# Shaping a nanobody against a Leptospira oligopeptidase domain

The target was an oligopeptidase A N-terminal domain-containing protein from Leptospira, possibly just one domain of the full protein. The site was mostly helical, mixing greasy and polar side chains.

Target sequence: MLPEFKTDDPEGTKNSILKKIKKIREELPILLGKKERTYDRVIRPLNDLVQEMQIEFTVLAHLNSVKNSEQIQALYTEVLPEITAFYSDLGQNEELNLVYQEILKNENDT

Starting nanobody: QVQLVESGGGLVQAGGSLRLSCAASGSIANAELVGWYRQAPGKQRELVAAIIFEIGTYYADSVKGRFTLSRDNAKNTVYLQMNSLKPEDTAVYYCNVFLGGPYWGQGTQVTVSS

Computed backbone of the complex, before any changes:
């Protein structure tokens, strides 16, 4: 069953996105602390969590592009920097980069 | 896996313009983030501009109105048009693509003289 998005509750959508970002930030060190750091144990669970947040942001961004209300624009302007900061933090996370490199190294050795 | 090659950096007078390019070796159409970071000496790397989930566009407050991010999916290339450059824009600029994981270019130096 696909989740339904409430296009009539943009404030709730913003709050849900921010809550998911917080959850992902809390889960990331747990994922990175696993003994075997394979794609399926680290990267796939991380990507699944991120995808849940992505879907909600897509709805908010779409509403911002077609409805152009001051309320929706303000919410989008508030959320976009938080998502961007989240991805900036992921991209610069040294331990996550090492996990990815370990996965690629193992594939090249096979 | 994706390799990124930046070009277009250099020395420019304040008020001038530069256009940075980042060519990817494969498709970046589904990337979660495609963008440019910069790192000035003694400072942390900061996000300058990004396309988020193919639909959101972010600019740092310090560059809004002066920098324009664009992409050409057919060429797997990302561009950063930098206008009205200031000495404080001096930094190494890095292309970044987050596509199931982070990919970084080697960086290109931009130097803005007063």
């Amino acid at each position: 069953m696909l989740p339904e998005f409430k296009t009539d509750d943009p404030e709730g959508t913003k709050n849900s996105i921010l809550k998911k970002i917080k959850k992902i930030r809390e889960e990331l060190p747990i994922l990175l602390g696993k003994k075997e750091r394979t794609y399926d144990r680290v990267i796939r669970p991380l990507n699944d969590l991120v995808q849940e947040m992505q879907i909600e942001f897509t709805v908010l961004a779409h509403l911002n592009s077609v409805k152009n209300s001051e309320q929706i624009q303000a919410l989008y302007t508030e959320v976009l920097p938080e998502i961007t900061a989240f991805y900036s933090d992921l991209g610069q996370n040294e331990e996550l980069n090492l996990v990815y490199q370990e996965i690629l190294k193992n594939e090249n050795d096979t | 896996q994706v390799q990124l090659v930046e070009s277009g950096g250099g020395l420019v007078q304040a008020g001038g313009s530069l256009r940075l390019s980042c060519a990817a070796s494969g498709s970046i159409a589904n990337a979660e983030l495609v963008g440019w970071y910069r790192q000035a000496p003694g400072k942390q790397r900061e996000l300058v501009a990004a396309i988020i989930f193919e639909i959101g566009t972010y600019y740092a407050d310090s560059v809004k109105g002066r920098f324009t991010l664009s992409r050409d999916n057919a060429k797997n290339t990302v561009y950063l048009q930098m206008n009205s450059l200031k000495p404080e824009d001096t930094a190494v600029y890095y292309c970044n693509v987050f596509l199931g994981g982070p990919y970084w270019g080697q960086g290109t130096q931009v130097t803005v003289s007063s």

All structures and outcomes here were predicted by a model, and none was measured experimentally. Numbering runs sequentially along each chain, without an antibody scheme. A script chose the mutations, and each variant was built on and compared with the current lead, initially the starting nanobody.

## 1. I52Y and F98L

In the nanobody's CDR2, I52 lay against target L80 and T84, while F98 in CDR3 met target Y87, L90 and G91. With I52Y and F98L applied, predicted contact with the target weakened. No reliable complex emerged, and neither mutation could be blamed individually.

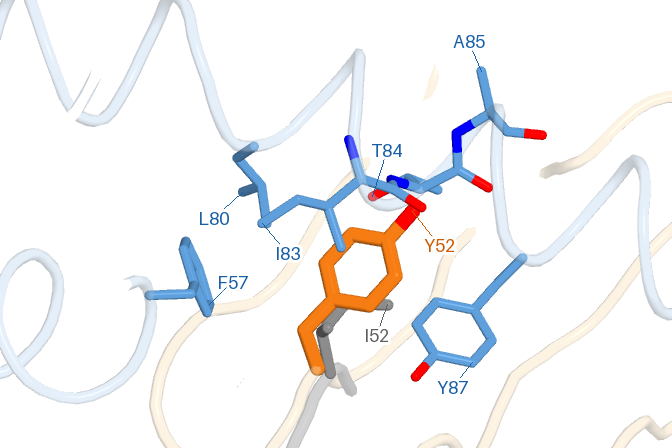
I52Y overlaid on the earlier pose near target L80, T84 and Y87, with the old side chain gray, the new one orange and target residues blue. Only one of the repeated predictions is pictured each time, with dashes for its possible hydrogen bonds; the text counts only contacts that most of the models share.

## 2. P102A

P102 in CDR3 rested on target G91. In the P102A variant, the modelled bond with the target was weaker than in the current lead. Its placement was uncertain. Proline restricts the backbone, so alanine may have loosened the loop while offering less surface.

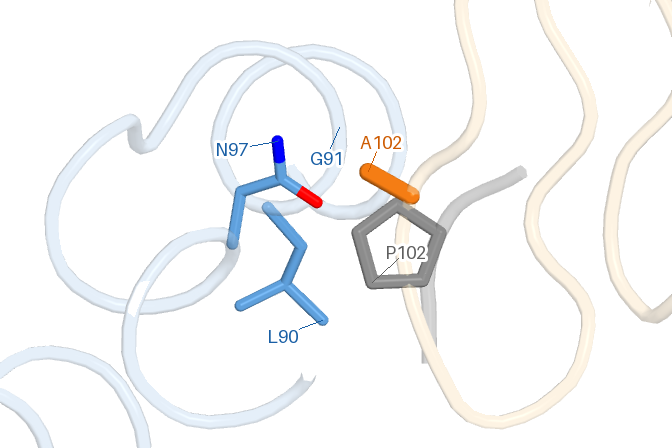
P102A beside target L90, G91 and N97.

## 3. G101N

G101 in CDR3 only grazed target Y100. Modelled with the target, G101N seemed a weaker binder. It found no convincing position, perhaps because the loop needed a backbone shape that glycine adopts easily.

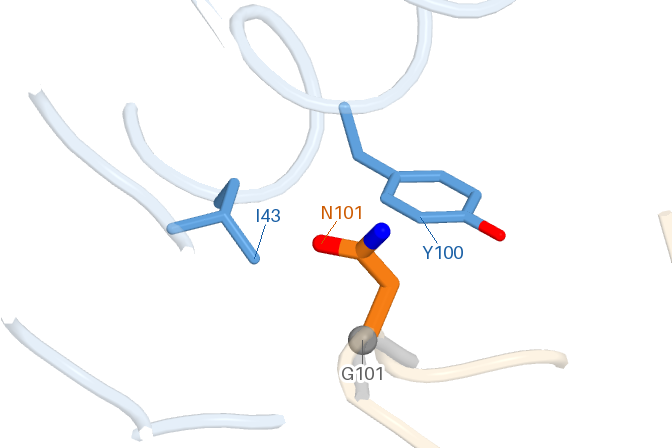
G101N overlaid on the earlier pose near target I43 and Y100.

## 4. F53H and G101Y

F53 in CDR2 sat against target Q54, F57 and Y87, and the nanobody's G101 skimmed target Y100. Together, F53H and G101Y weakened predicted binding. The complex was unresolved. Histidine's polarity beside aromatic rings could have been responsible, as could losing glycine.

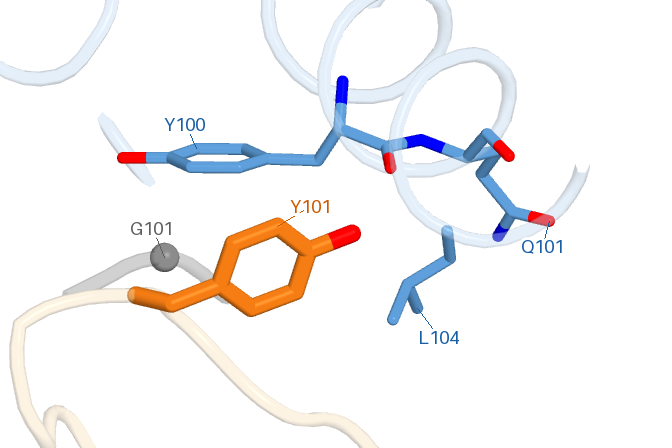
G101Y near target Y100, Q101 and L104.

## 5. F98I and Y103D

Within CDR3, F98 contacted target Y87, L90 and G91, and Y103 hydrogen-bonded to target Y100. Following F98I and Y103D, computed binding was reduced. Both aromatic rings were gone, but without a dependable structure their contributions could not be separated.

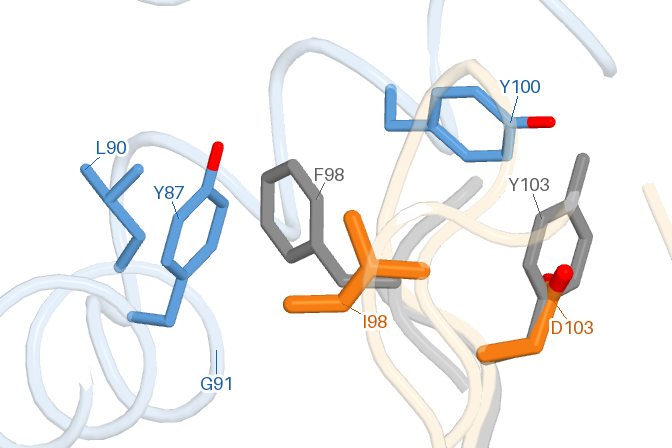
F98I and Y103D overlaid on the earlier pose near target Y87, L90, G91 and Y100.

## 6. G100N and Y103E

The nanobody's G100, in CDR3, brushed target I43, N47 and Y100, and its Y103 hydrogen-bonded to that same tyrosine. Introduced together, G100N and Y103E were a predicted setback for binding. Docking was uncertain. An acid may substitute poorly for tyrosine here, though neither acidic replacement had been tried alone.

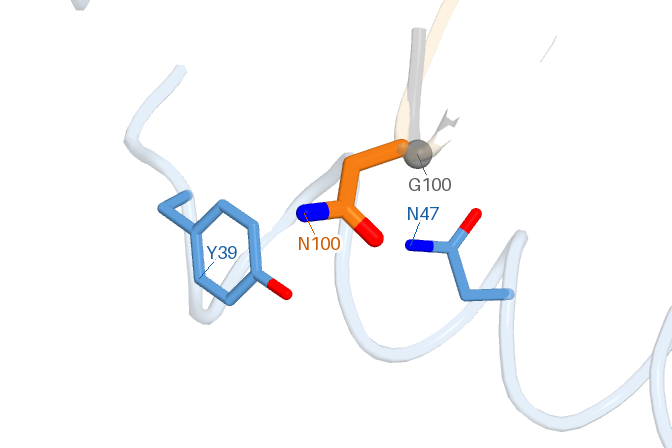
G100N overlaid on the earlier pose near target Y39 and N47.

## 7. F98M

The ring of the nanobody's F98 covered target Y87, L90 and G91. When F98M was applied, modelled contact weakened. No trustworthy arrangement appeared. Methionine is also greasy, so its shape or flexibility may have been the problem.

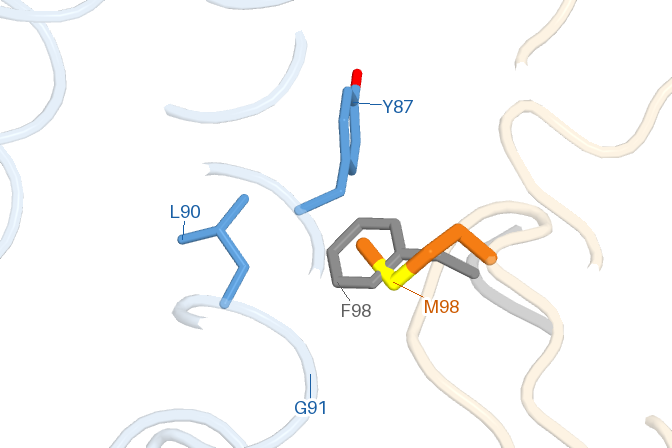
F98M overlaid on the earlier pose near target Y87, L90 and G91.

## 8. Y58L

Y58 in CDR2 leaned on target T84. In the Y58L variant, the predicted bond was weaker than in the current lead. The model could not place it securely. Leucine may suit this partly polar spot poorly, since it cannot hydrogen-bond through its side chain.

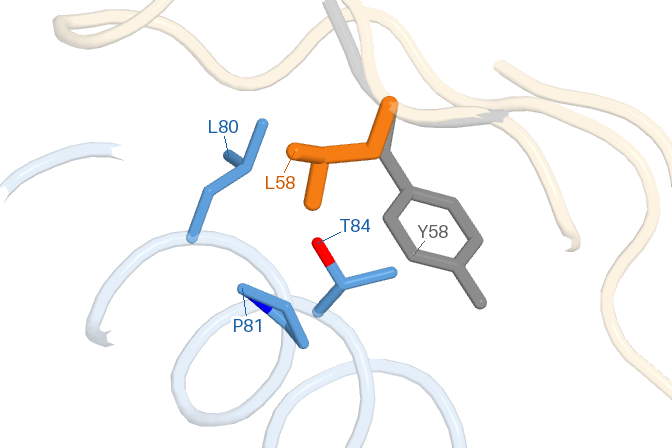
Y58L overlaid on the earlier pose near target L80, P81 and T84.

## 9. L33P and P102R

L33 in CDR1 touched target Y87, and P102 in CDR3 touched target G91. With L33P and P102R, the modelled nanobody looked like a weaker binder. Its orientation was unclear. Adding one proline and removing another could have disturbed either loop.

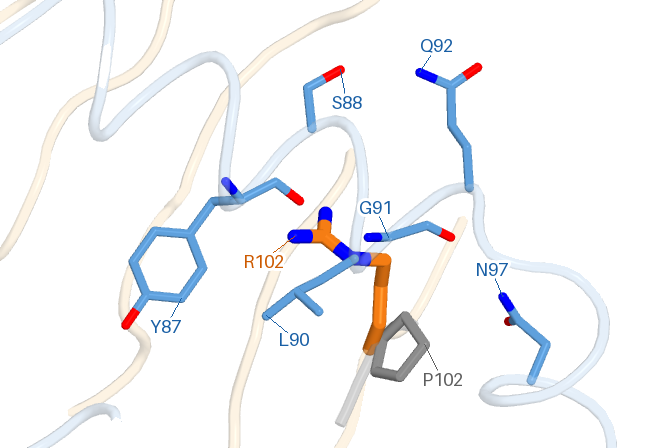
P102R overlaid on the earlier pose near target L90, G91 and N97.

## 10. T57I and P102R

T57 in CDR2 made only glancing contact with target Y76 and L80, while the nanobody's P102 sat on target G91. T57I with P102R weakened computed binding. Again no firm complex formed. Losing proline was a plausible cause, given variant 2, but T57I was not cleared.

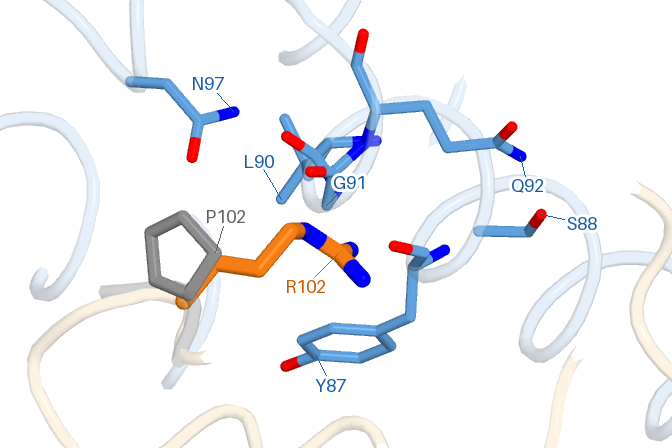
P102R overlaid on the earlier pose near target Y87, G91 and Q92.

## 11. F53I and G56Y

In CDR2, F53 met target Q54, F57 and Y87, and G56 just reached target Y76. Following F53I and G56Y, predicted binding was enhanced, and this variant became the current lead.

I53 kept phenylalanine's partners, and Y56 settled against target L80. Elsewhere, the nanobody's I52, P102 and Y103 gained target Y87, N97 and L104, respectively. Its L47 lost target T84, and its F98 lost target Y87 and G91. Tyrosine plausibly covered greasy surface that glycine had left bare, though the mutations were not tested separately.

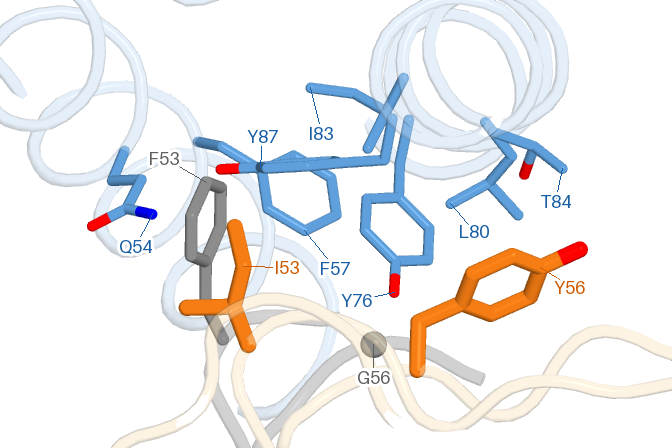
F53I and G56Y among target Q54, F57, L80 and Y87.

## 12. Y58D and F98L

The nanobody's Y58 rested on target T84, and its F98 now contacted only target L90. Introduced into this lead, Y58D and F98L were a large predicted improvement for binding, and both were carried forward.

D58 still met target T84, while L98 reached target Y87 as well as L90. The nanobody's I52 lost target T84, but Y56 added target F57 and I83 and a hydrogen bond to the backbone of target L80. Smaller side chains may have let Y56 sit deeper. F98L had also appeared in variant 1, so its effect may depend on the accompanying changes.

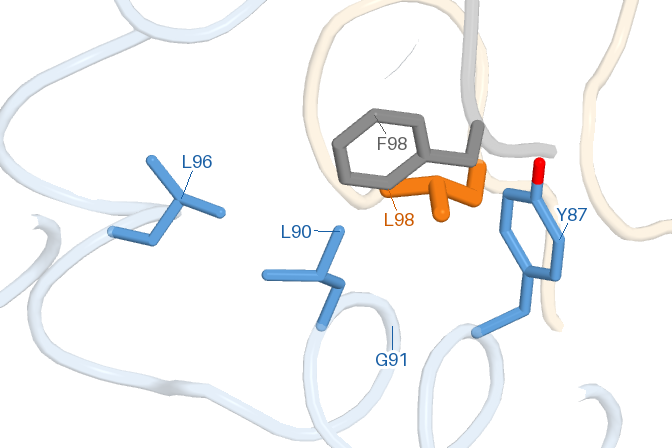
F98L beside target Y87, L90, G91 and L96.

## 13. L33I and L98R

The nanobody's L33 and L98 both touched target Y87, with L98 also against target L90. When L33I and L98R were applied, predicted contact weakened sharply.

The nanobody adopted a different pose, with I33 against target Y39 and L104, and R98 against target Y39. Burying a charge on the original greasy patch was probably costly, although L33I could also have contributed.

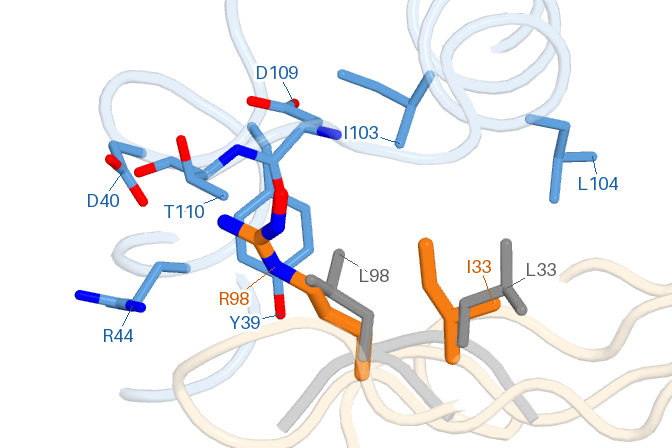
L98R and L33I near target Y39 and L104, with the old binder overlaid on the new pose.

## 14. L33G

L33 in CDR1 lay against target Y87. In the L33G variant, the modelled bond was far weaker than in the current lead. No credible complex remained. Glycine removed the whole side chain, suggesting that leucine mattered for covering the tyrosine, supporting CDR1, or both.

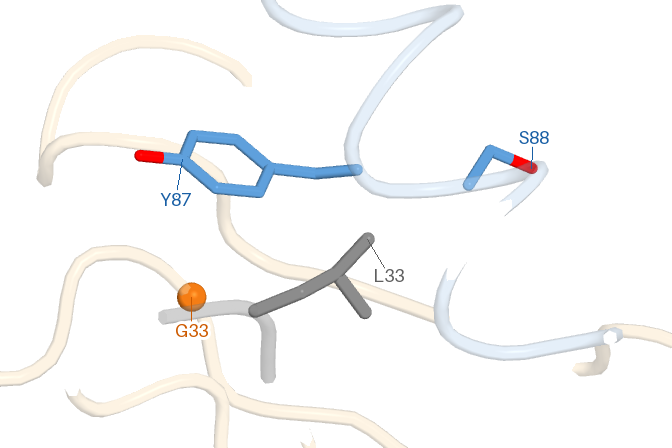
L33G beside target Y87 and S88.

## 15. L99I

L99 in CDR3 hydrogen-bonded through its backbone to target Y100. Modelled in complex, L99I seemed a stronger binder, and it became the current lead.

I99 lost that bond and only grazed target Y100. The nanobody's P102 gained a backbone hydrogen bond to target N97, and framework W104 traded its bond to target G91's backbone for contact with target E94 and N97. The contacts at position 99 did not explain the gain, but isoleucine's branching near the backbone may have repositioned the loop.

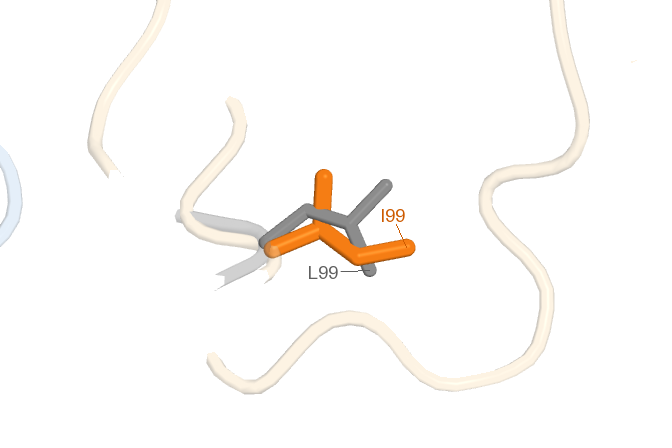
L99I, with no target residue close enough to be drawn.

## 16. L33F and P102A

The nanobody's L33 touched target Y87. Its P102 now nestled against target G91, L96 and N97, hydrogen-bonding to N97 through its backbone. L33F with P102A greatly weakened predicted binding. The placement was unreliable. P102A had already hurt alone, so phenylalanine's share was unknown.

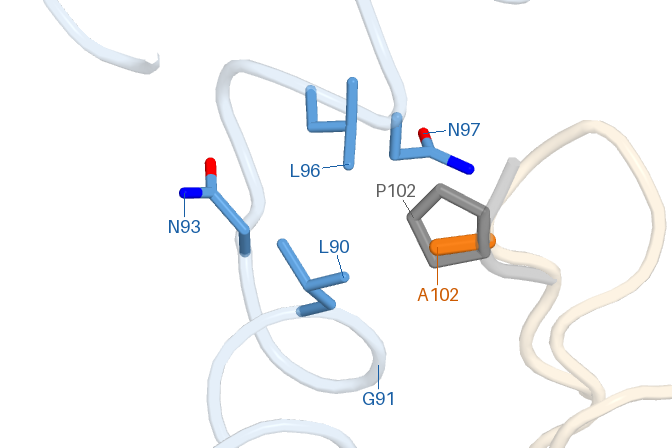
P102A overlaid on the earlier pose near target G91, L96 and N97.

## The final design

Variant 15 was the best overall, carrying F53I, G56Y, Y58D, F98L and L99I. Its interface was modelled confidently, and its predicted binding was far better than the starting nanobody's.

Final sequence: QVQLVESGGGLVQAGGSLRLSCAASGSIANAELVGWYRQAPGKQRELVAAIIIEIYTDYADSVKGRFTLSRDNAKNTVYLQMNSLKPEDTAVYYCNVLIGGPYWGQGTQVTVSS

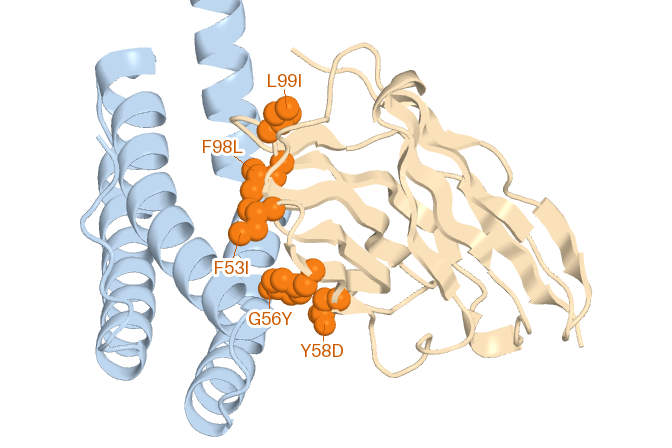
The whole final complex, with the target pale blue, the nanobody pale orange and side chains that differ from the start as orange spheres.

## What this target wants

The predictions favor greasy side chains around target Y87, supplied by the nanobody's L33, I52 and I53, with I53 and I55 also covering target F57. They favor tyrosine at binder position 56, whose ring met target F57, L80 and I83 and which hydrogen-bonded to target L80 and T84. Next to target T84, binder position 58 accommodated a small, polar aspartate.

In CDR3, they favor leucine at 98 against target L90 and G91, isoleucine at 99, proline at 102 against target G91, L96 and N97, and tyrosine at 103 beside target Y100. The framework helped too, with Y37 hydrogen-bonding to target S88 and W104 meeting target E94 and N97.

The clearest binder mutations to avoid are those that lowered predicted binding alone: L33G, Y58L, F98M, G101N and P102A. Arginine at 98, histidine at 53 and acids at 103 also look unfavorable, but appeared only alongside other mutations.